The target is an adhesin from Pseudoteredinibacter isoporae.

Target sequence: MKTKAILLVLATLLAGQSFATGKRNPGMICAENQFIEQLEFGYITNIQGGPDHGSAVLVHLSNGISVPLNYRFNANDRQGKAIIDALTLAFFSQRKVTLIDHYSNNCDDFDQLILPSP

Starting antibody Fv, with VH and VL each numbered sequentially: VH: QVKLVQSGAEVKKPGASVKVSCKASGYTLTWHYLAWVRQAPGQGLEWIGEINPKKGKTNYAQKFQGRATMTADTSTSTVYMELSSLRSEDTAVYYCARFNQPTLILHVWGQGTTVTVSS VL: DIQMTQSPSSLSASVGDRVTITCQASQDIGNKLNWYQQKPGKAPKLLIYYAEYLQSGVPSRFSGSGSGTDYTFTISSLQPEDIATYYCQQGYSYPLTFGGGTKVEIK

Folding the sequences together gives this model.
Amino acid sequence: MKTKAILLVLATLLAGQSFATGKRNPGMICAENQFIEQLEFGYITNIQGGPDHGSAVLVHLSNGISVPLNYRFNANDRQGKAIIDALTLAFFSQRKVTLIDHYSNNCDDFDQLILPSP
Amino acid sequence: QVKLVQSGAEVKKPGASVKVSCKASGYTLTWHYLAWVRQAPGQGLEWIGEINPKKGKTNYAQKFQGRATMTADTSTSTVYMELSSLRSEDTAVYYCARFNQPTLILHVWGQGTTVTVSS
Amino acid sequence: DIQMTQSPSSLSASVGDRVTITCQASQDIGNKLNWYQQKPGKAPKLLIYYAEYLQSGVPSRFSGSGSGTDYTFTISSLQPEDIATYYCQQGYSYPLTFGGGTKVEIK
Repeated sequence: MKTKAILLVLATLLAGQSFATGKRNPGMICAENQFIEQLEFGYITNIQGGPDHGSAVLVHLSNGISVPLNYRFNANDRQGKAIIDALTLAFFSQRKVTLIDHYSNNCDDFDQLILPSP
Repeated sequence: QVKLVQSGAEVKKPGASVKVSCKASGYTLTWHYLAWVRQAPGQGLEWIGEINPKKGKTNYAQKFQGRATMTADTSTSTVYMELSSLRSEDTAVYYCARFNQPTLILHVWGQGTTVTVSS
Repeated sequence: DIQMTQSPSSLSASVGDRVTITCQASQDIGNKLNWYQQKPGKAPKLLIYYAEYLQSGVPSRFSGSGSGTDYTFTISSLQPEDIATYYCQQGYSYPLTFGGGTKVEIK
């Protein structure tokens, strides 16, 4: 722990790490209010960090783009389970999704899923 | 690791056509849109248009409608931009850049291709 | 088409100086304003998106602010490697349009 405990506690409630107080990173919107045309699971090449032993997830969207799920949140990660469940539900229910990338901010992958209200 | 590599410099006469290539590596070409932007000597940046390589859909600025043609070859991970009926004012550096809708942010750029049109 | 008016067209400043560049859109663009750096002989590089957010790997001396039609780009302490031309670009609607650029030099 490199930061003061009081500031770190407030930061961990909001952002979860040792970031100083300041601007939120909204991420880069990779897709907004698009339908999922196809979901792929498993071994997928050209994902940041390479293949993840069959744990990868790729989302193909109605506007003609495709974005893989960030490997930190994919099928072999506990945090990825909720995202994958929501993606699957959105696919079968034909709900629109919004995908956001906070890590590289260039949409090599995404790390946030938003399901807009019907 | 994501990279856009463009073809080399071109010298053309007025009335000719030029075809510039943009090869994608470090990602799958069909996952993102590509835009073309040019810059005349000593001047600013001008958007030419865009292509979705997956669906082949294009959108051109009105100024280039009818002269610009963008195509994609997914087997070589390459997008092409062809500009016909060249004029001296088409002398510029031509860039490809990766983006997605709806944000219209050009986050990865090719190195540029110099096209010189002279009589 | 949305016109982007960028000021100044050029400036000279000393190392360590605060540099400010402005960009005005002909209509409200909803903070969909991006800033690019172009060093001599190089392609543009994204620095700031959505008016105020730094792209990954961009030094914290770069910042942006503004809303509606009026946007500002700031270098808090100019460095020798910041010699470049800077462009704003609206991402609100087609066609994409850029400001005229601001050439920054060290005096």

All structures and binding outcomes here are computer predictions, and none has been measured.

The complex formed by the target and the binder bearing VH Pro102 to Leu and VH Ile105 to Tyr is likely far looser than with the starting design. Both positions are in CDR-H3, where Pro102 rests against target Glu32 and Ile105 against target Met28. The mutant has no reliable pose, so its contacts cannot be read. Losing proline may relax the loop, and tyrosine may be too bulky beside Met28, but the two effects cannot be separated. The starting design remains the working design.

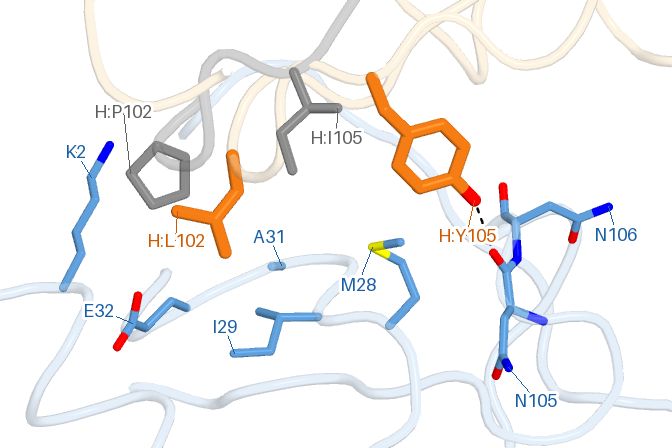
VH Pro102 to Leu and VH Ile105 to Tyr near target Met28, Ile29 and Glu32, with old side chains in gray, new ones in orange and target residues in blue. Here and below, any dashes link polar atoms that lie close in one sampled model; the discussion ignores those that don't recur across predictions.

Introduced into the working design, VH Val108 to Ile and VL Ser56 to Arg produce no net change in predicted binding. In CDR-H3, Val108 makes no lasting contact, and isoleucine only grazes target Asn106. In CDR-L2, Ser56 lies against target Ser104. The longer arginine keeps that contact and reaches target Tyr103, packing against it and hydrogen bonding to its backbone. These added contacts bring no evident benefit, and neither mutation is kept.

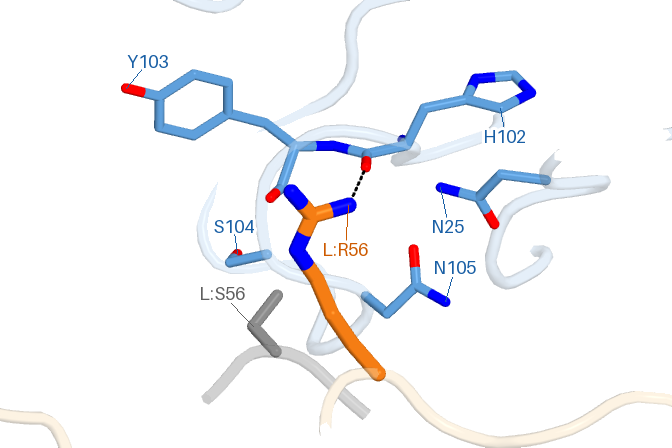
VL Ser56 to Arg beside target Tyr103, Ser104 and Asn105.

The variant with VH Lys55 to Gln and VH Asn100 to Gly looks like a far worse binder than the working design in the prediction. Lys55, in CDR-H2, forms a salt bridge with target Glu37, hydrogen bonds to the backbone of target Ser62 and packs against target Gly64. Asn100, in CDR-H3, lightly touches target Cys30, Ile65 and Cys107. The mutant finds no dependable binding position. One mutation removes a charge and the other makes the backbone more flexible, and either could matter. The pair is dropped.

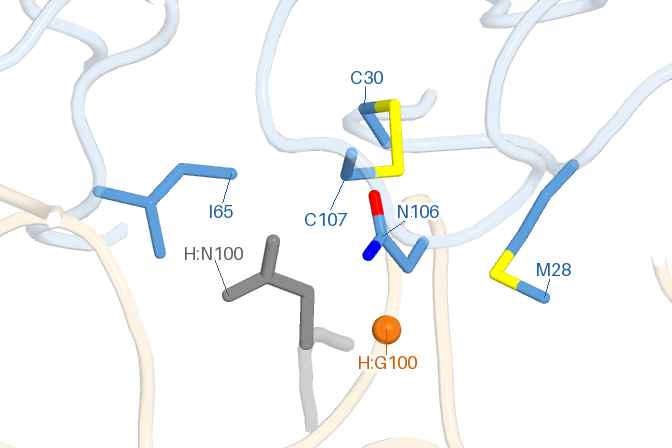
VH Asn100 to Gly, overlaid on the working design's pose, near target Cys30, Ile65 and Cys107.

Engagement of the target by the variant with VH Lys55 to Gln alone is predicted to stay about the same. Glutamine gives up the salt bridge and the hydrogen bond, and merely brushes target Ser62, Asn63 and Gly64. The salt bridge therefore seems dispensable, perhaps because water competes well for both charges. This points to VH Asn100 to Gly, alone or in combination, as the cause of the previous loss. The working design keeps Lys55.

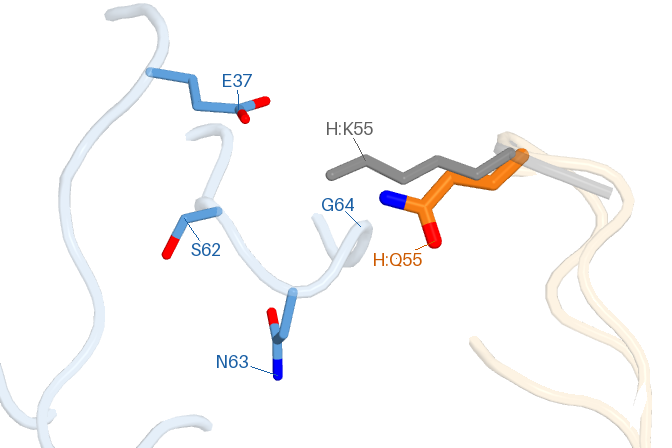
VH Lys55 to Gln near target Glu37, Ser62, Asn63 and Gly64.

Against the target, VH Tyr33 to Lys makes for a far worse predicted binder. This CDR-H1 tyrosine hydrogen bonds to the backbone of target Asn63 and packs against target Ile65. With lysine, no convincing pose emerges. A flexible, charged chain is probably a poor substitute for a ring that covers a hydrophobic side chain while holding a hydroxyl in place. Tyr33 stays.

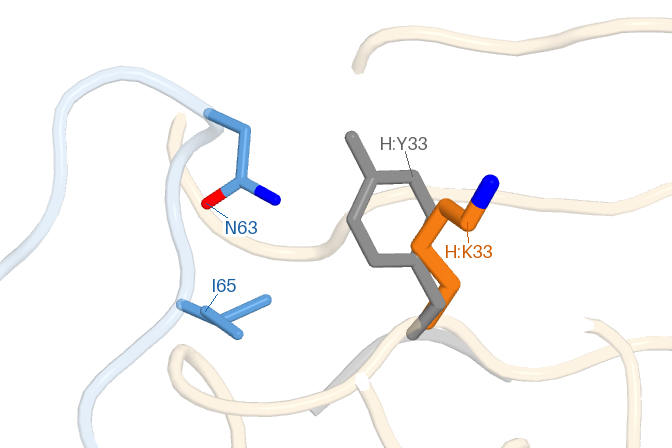
VH Tyr33 to Lys, overlaid on the working design's pose, beside target Asn63 and Ile65.

The complex formed with the binder bearing VH Lys54 to Asn and VL Tyr50 to Trp is likely tighter than with the working design. In CDR-H2, Lys54 only skims target Glu37, His60, Gly64 and Ser66, whereas the shorter asparagine hydrogen bonds to the Gly64 backbone. In CDR-L2, Tyr50 hardly reaches target Ile29, whereas the larger tryptophan packs against it. Elsewhere, VH Trp31 loses its contact with target Asn46, VH His32 its hydrogen bond to the target Cys107 backbone, and VL Tyr49 its packing against target Gly27. Each mutation turns a glancing contact into a definite one, so either or both could account for the gain. Both enter the working design.

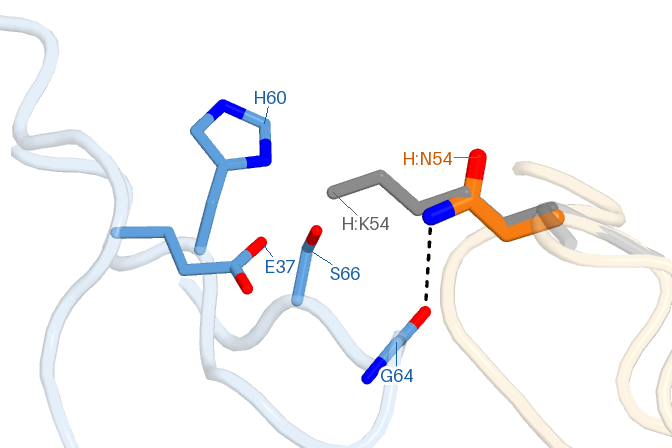
VH Lys54 to Asn near target Glu37, His60, Gly64 and Ser66.

Introduced into this working design, VL Gln55 to Met produces a predicted gain in binding. The CDR-L2 glutamine hydrogen bonds to the backbone of target Ser104 and Asn105 and packs against Asn105, while methionine makes only slight contact with Asn105. VL Trp50 gains packing against target Pro26, but VH His32 no longer packs against target Cys107, nor VL Ser56 against Ser104. The contacts do not readily explain the improvement, although a nonpolar side chain may be cheaper to bury here than an amide. Met55 is carried forward.

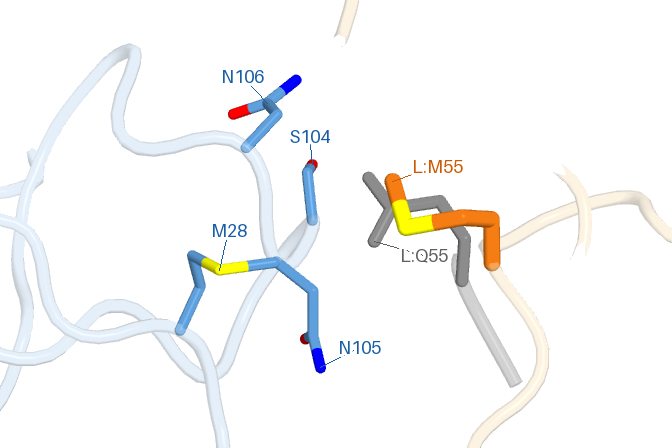
VL Gln55 to Met near target Ser104, Asn105 and Asn106.

The variant with VH Ile105 to Val and VL Tyr49 to Arg looks like a much poorer binder than the working design when modelled. Both original residues pack against target Met28. Tyr49, a framework residue, also lies against target Pro26 and hydrogen bonds to target Asn105 and the backbone of target Gly27. The mutant cannot be placed on the target with confidence. Shortening one side chain and putting a charge on the other plausibly spoils the nonpolar cover over Met28, though the share of each is unknown. Neither is kept.

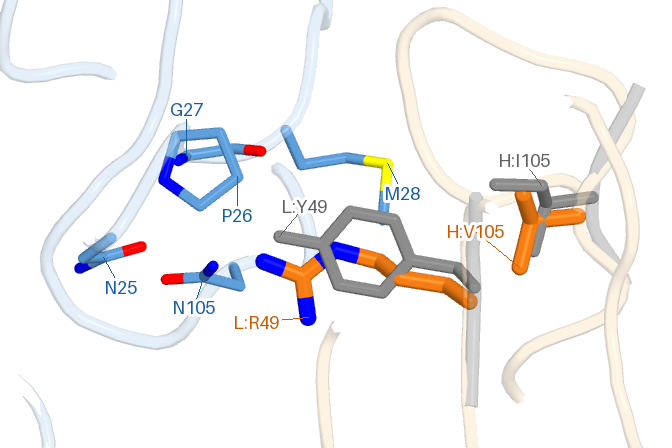
VH Ile105 to Val and VL Tyr49 to Arg, overlaid on the working design's pose, near target Pro26, Gly27, Met28 and Asn105.

Engagement of the target by the variant with VH Thr28 to Arg and VH Asn52 to Val is predicted to wane. In CDR-H1, threonine's faint contact with target Asn46 gives way to arginine's equally faint ones with target Thr45 and Ile47. In CDR-H2, Asn52 packs against target Gly64, while valine only grazes Asn63 and Gly64. VH Asn54 loses its hydrogen bond to Gly64, and packing is lost between VH His107 and target Met28 and between VL Tyr49 and target Pro26. VH His32 regains its contacts with target Cys107 and VH Pro102 meets target Ala31, apparently without compensating. A branched valine may unsettle CDR-H2, but the arginine could also contribute. The working design is unchanged.

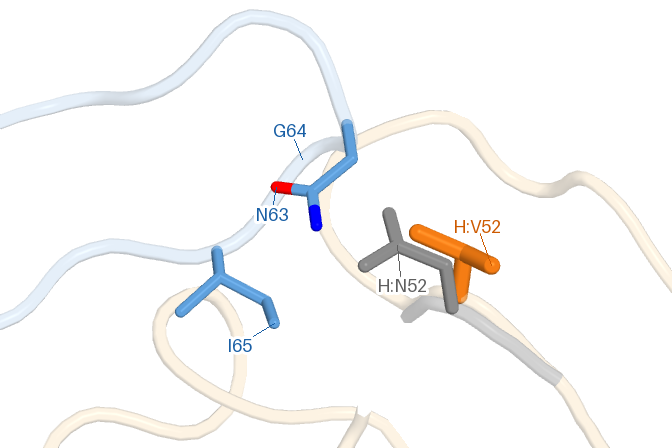
VH Asn52 to Val beside target Asn63, Gly64 and Ile65.

Against the target, VH Leu106 to Phe together with VL Tyr92 to Asp makes for a better predicted binder. Neither position, in CDR-H3 and CDR-L3 respectively, holds a steady contact with the target before or after. The gains appear elsewhere: VH Thr103 packs against target Ile29, VL Glu52 forms a salt bridge with target Lys23, and VL Met55 settles against target Asn105. The effect is presumably indirect, perhaps through loop positioning or overall charge, and cannot be assigned to one mutation. Both join the working design.

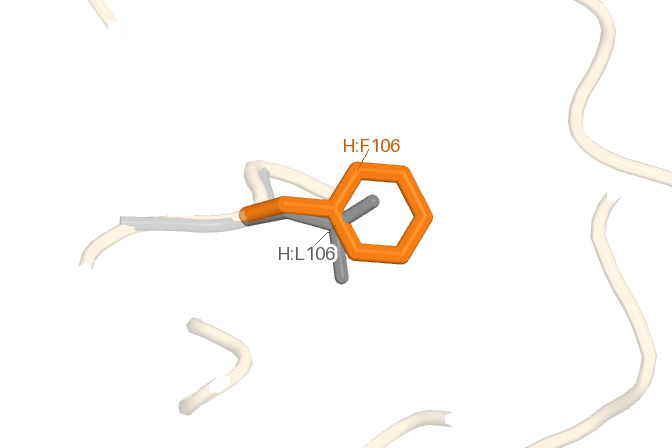
VH Leu106 to Phe, with no target residue near enough to be shown.

The complex formed with the binder bearing VH Tyr33 to His is likely far looser than with the working design. Histidine keeps a ring but has a shorter reach, and it replaces the hydrogen bond to target Asn63 and the packing against target Ile65 with marginal contacts. VH Asn52 also lets go of target Gly64, and VH Trp31 of target Ile47, although VH His32 recovers its contacts with target Cys107. Taken with the lysine mutant, this suggests that the site needs tyrosine's length and broad ring, which may also position the neighboring residues. Tyr33 is retained.

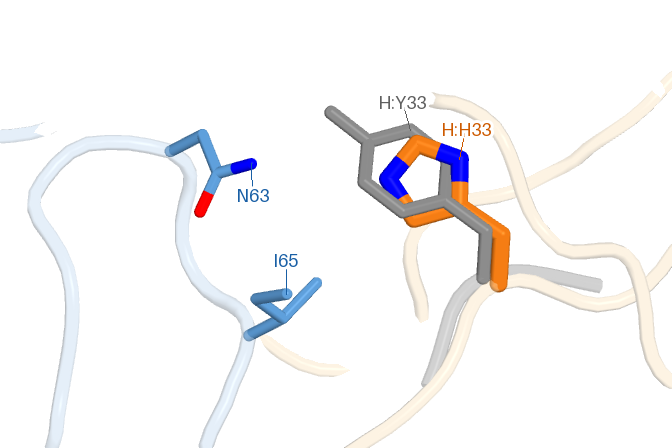
VH Tyr33 to His beside target Asn63 and Ile65.

Introduced into the working design, VH Thr28 to Ala and VL Tyr53 to Met produce a loss in predicted binding. Alanine gives up threonine's slight contact with target Asn46. In CDR-L2, Tyr53 packs against target Pro26, and methionine touches both Pro26 and Asn25. VL Met55 loses its packing against target Asn105, while VH His32 again engages target Cys107. Aromatic rings stack well on proline, so methionine may be the poorer partner despite its wider reach, but a cost from losing Thr28 cannot be excluded. Both mutations are discarded.

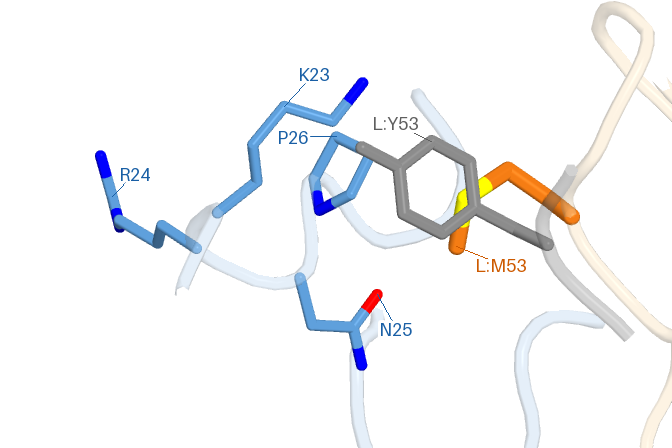
VL Tyr53 to Met near target Lys23, Arg24, Asn25 and Pro26.

The variant with VH Tyr27 to Lys and VH Tyr33 to Lys is predicted to be a far worse binder than the working design. Tyr27, in CDR-H1, only brushes target Gln48, while Tyr33 holds target Asn63 and Ile65. The mutant has no well-defined pose. Lysine at position 33 did the same by itself in the starting design, so it probably suffices here, and little can be learned about position 27. Both tyrosines stay.

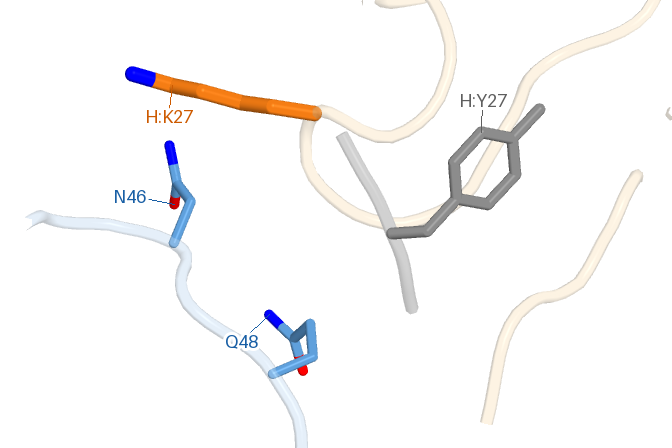
VH Tyr27 to Lys, overlaid on the working design's pose, near target Asn46 and Gln48.

Engagement of the target by the VH Asn52 to His variant is predicted to fall sharply. Like asparagine, histidine packs against target Gly64 and hydrogen bonds to its backbone, but the neighboring VH Asn54 loses its own hydrogen bond to Gly64. That bond also disappears in the mutant carrying valine at position 52, which suggests that a compact, unbranched fit next to the backbone lets the two asparagines share this site. The contacts alone hardly explain the size of the drop. Asn52 is kept.

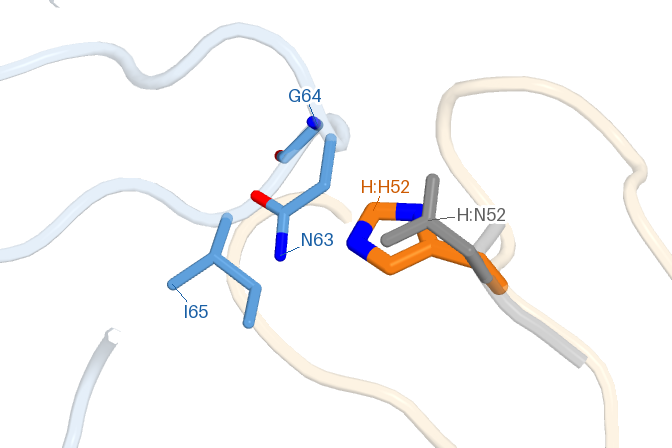
VH Asn52 to His beside target Asn63, Gly64 and Ile65.

The best design overall carries VH Lys54 to Asn, VH Leu106 to Phe, VL Tyr50 to Trp, VL Gln55 to Met and VL Tyr92 to Asp. It is predicted to bind far better than the starting design, and its interface is modelled with confidence.

Its sequence is: VH: QVKLVQSGAEVKKPGASVKVSCKASGYTLTWHYLAWVRQAPGQGLEWIGEINPNKGKTNYAQKFQGRATMTADTSTSTVYMELSSLRSEDTAVYYCARFNQPTLIFHVWGQGTTVTVSS VL: DIQMTQSPSSLSASVGDRVTITCQASQDIGNKLNWYQQKPGKAPKLLIYWAEYLMSGVPSRFSGSGSGTDYTFTISSLQPEDIATYYCQQGDSYPLTFGGGTKVEIK

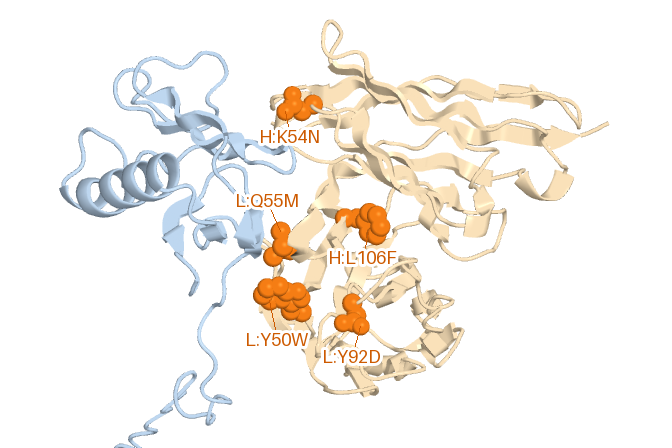
The whole final complex, with the target in pale blue, the binder in pale orange and side chains that differ from the start as orange spheres.

The predictions favor a binder that meets the target's Asn63 to Ser66 stretch with aromatic rings and compact amides. VH Tyr33 covers Ile65 and bonds to the Asn63 backbone, and VH Asn52 and Asn54 bond to the Gly64 backbone. VH Trp31, which no mutant tests, pairs its backbone with Ser66 and lies across Asn46, Ile47, Leu58 and Pro68.

Along target Pro26 to Ile29, the favored design offers largely nonpolar cover from VL Tyr49, Trp50 and Tyr53 and from VH Pro102, Thr103 and Ile105, with VH Asn100 bonding to the Ile29 backbone. Beside target Asn105, methionine is preferred to glutamine at VL 55. Salt bridges link VH Arg98 to target Asp108, VL Glu52 to target Lys23 and VH Lys55 to target Glu37, but only the last is tested directly, and it appears optional.

The clearest things to avoid are lysine or histidine at VH 33 and histidine at VH 52. Glycine at VH 100 and changes to the residues covering target Met28 also look risky, though that evidence comes from paired mutations. Extra contacts with target Tyr103 or Cys107 do not by themselves signal better predicted binding, while positions that never touch the target can still be worth varying.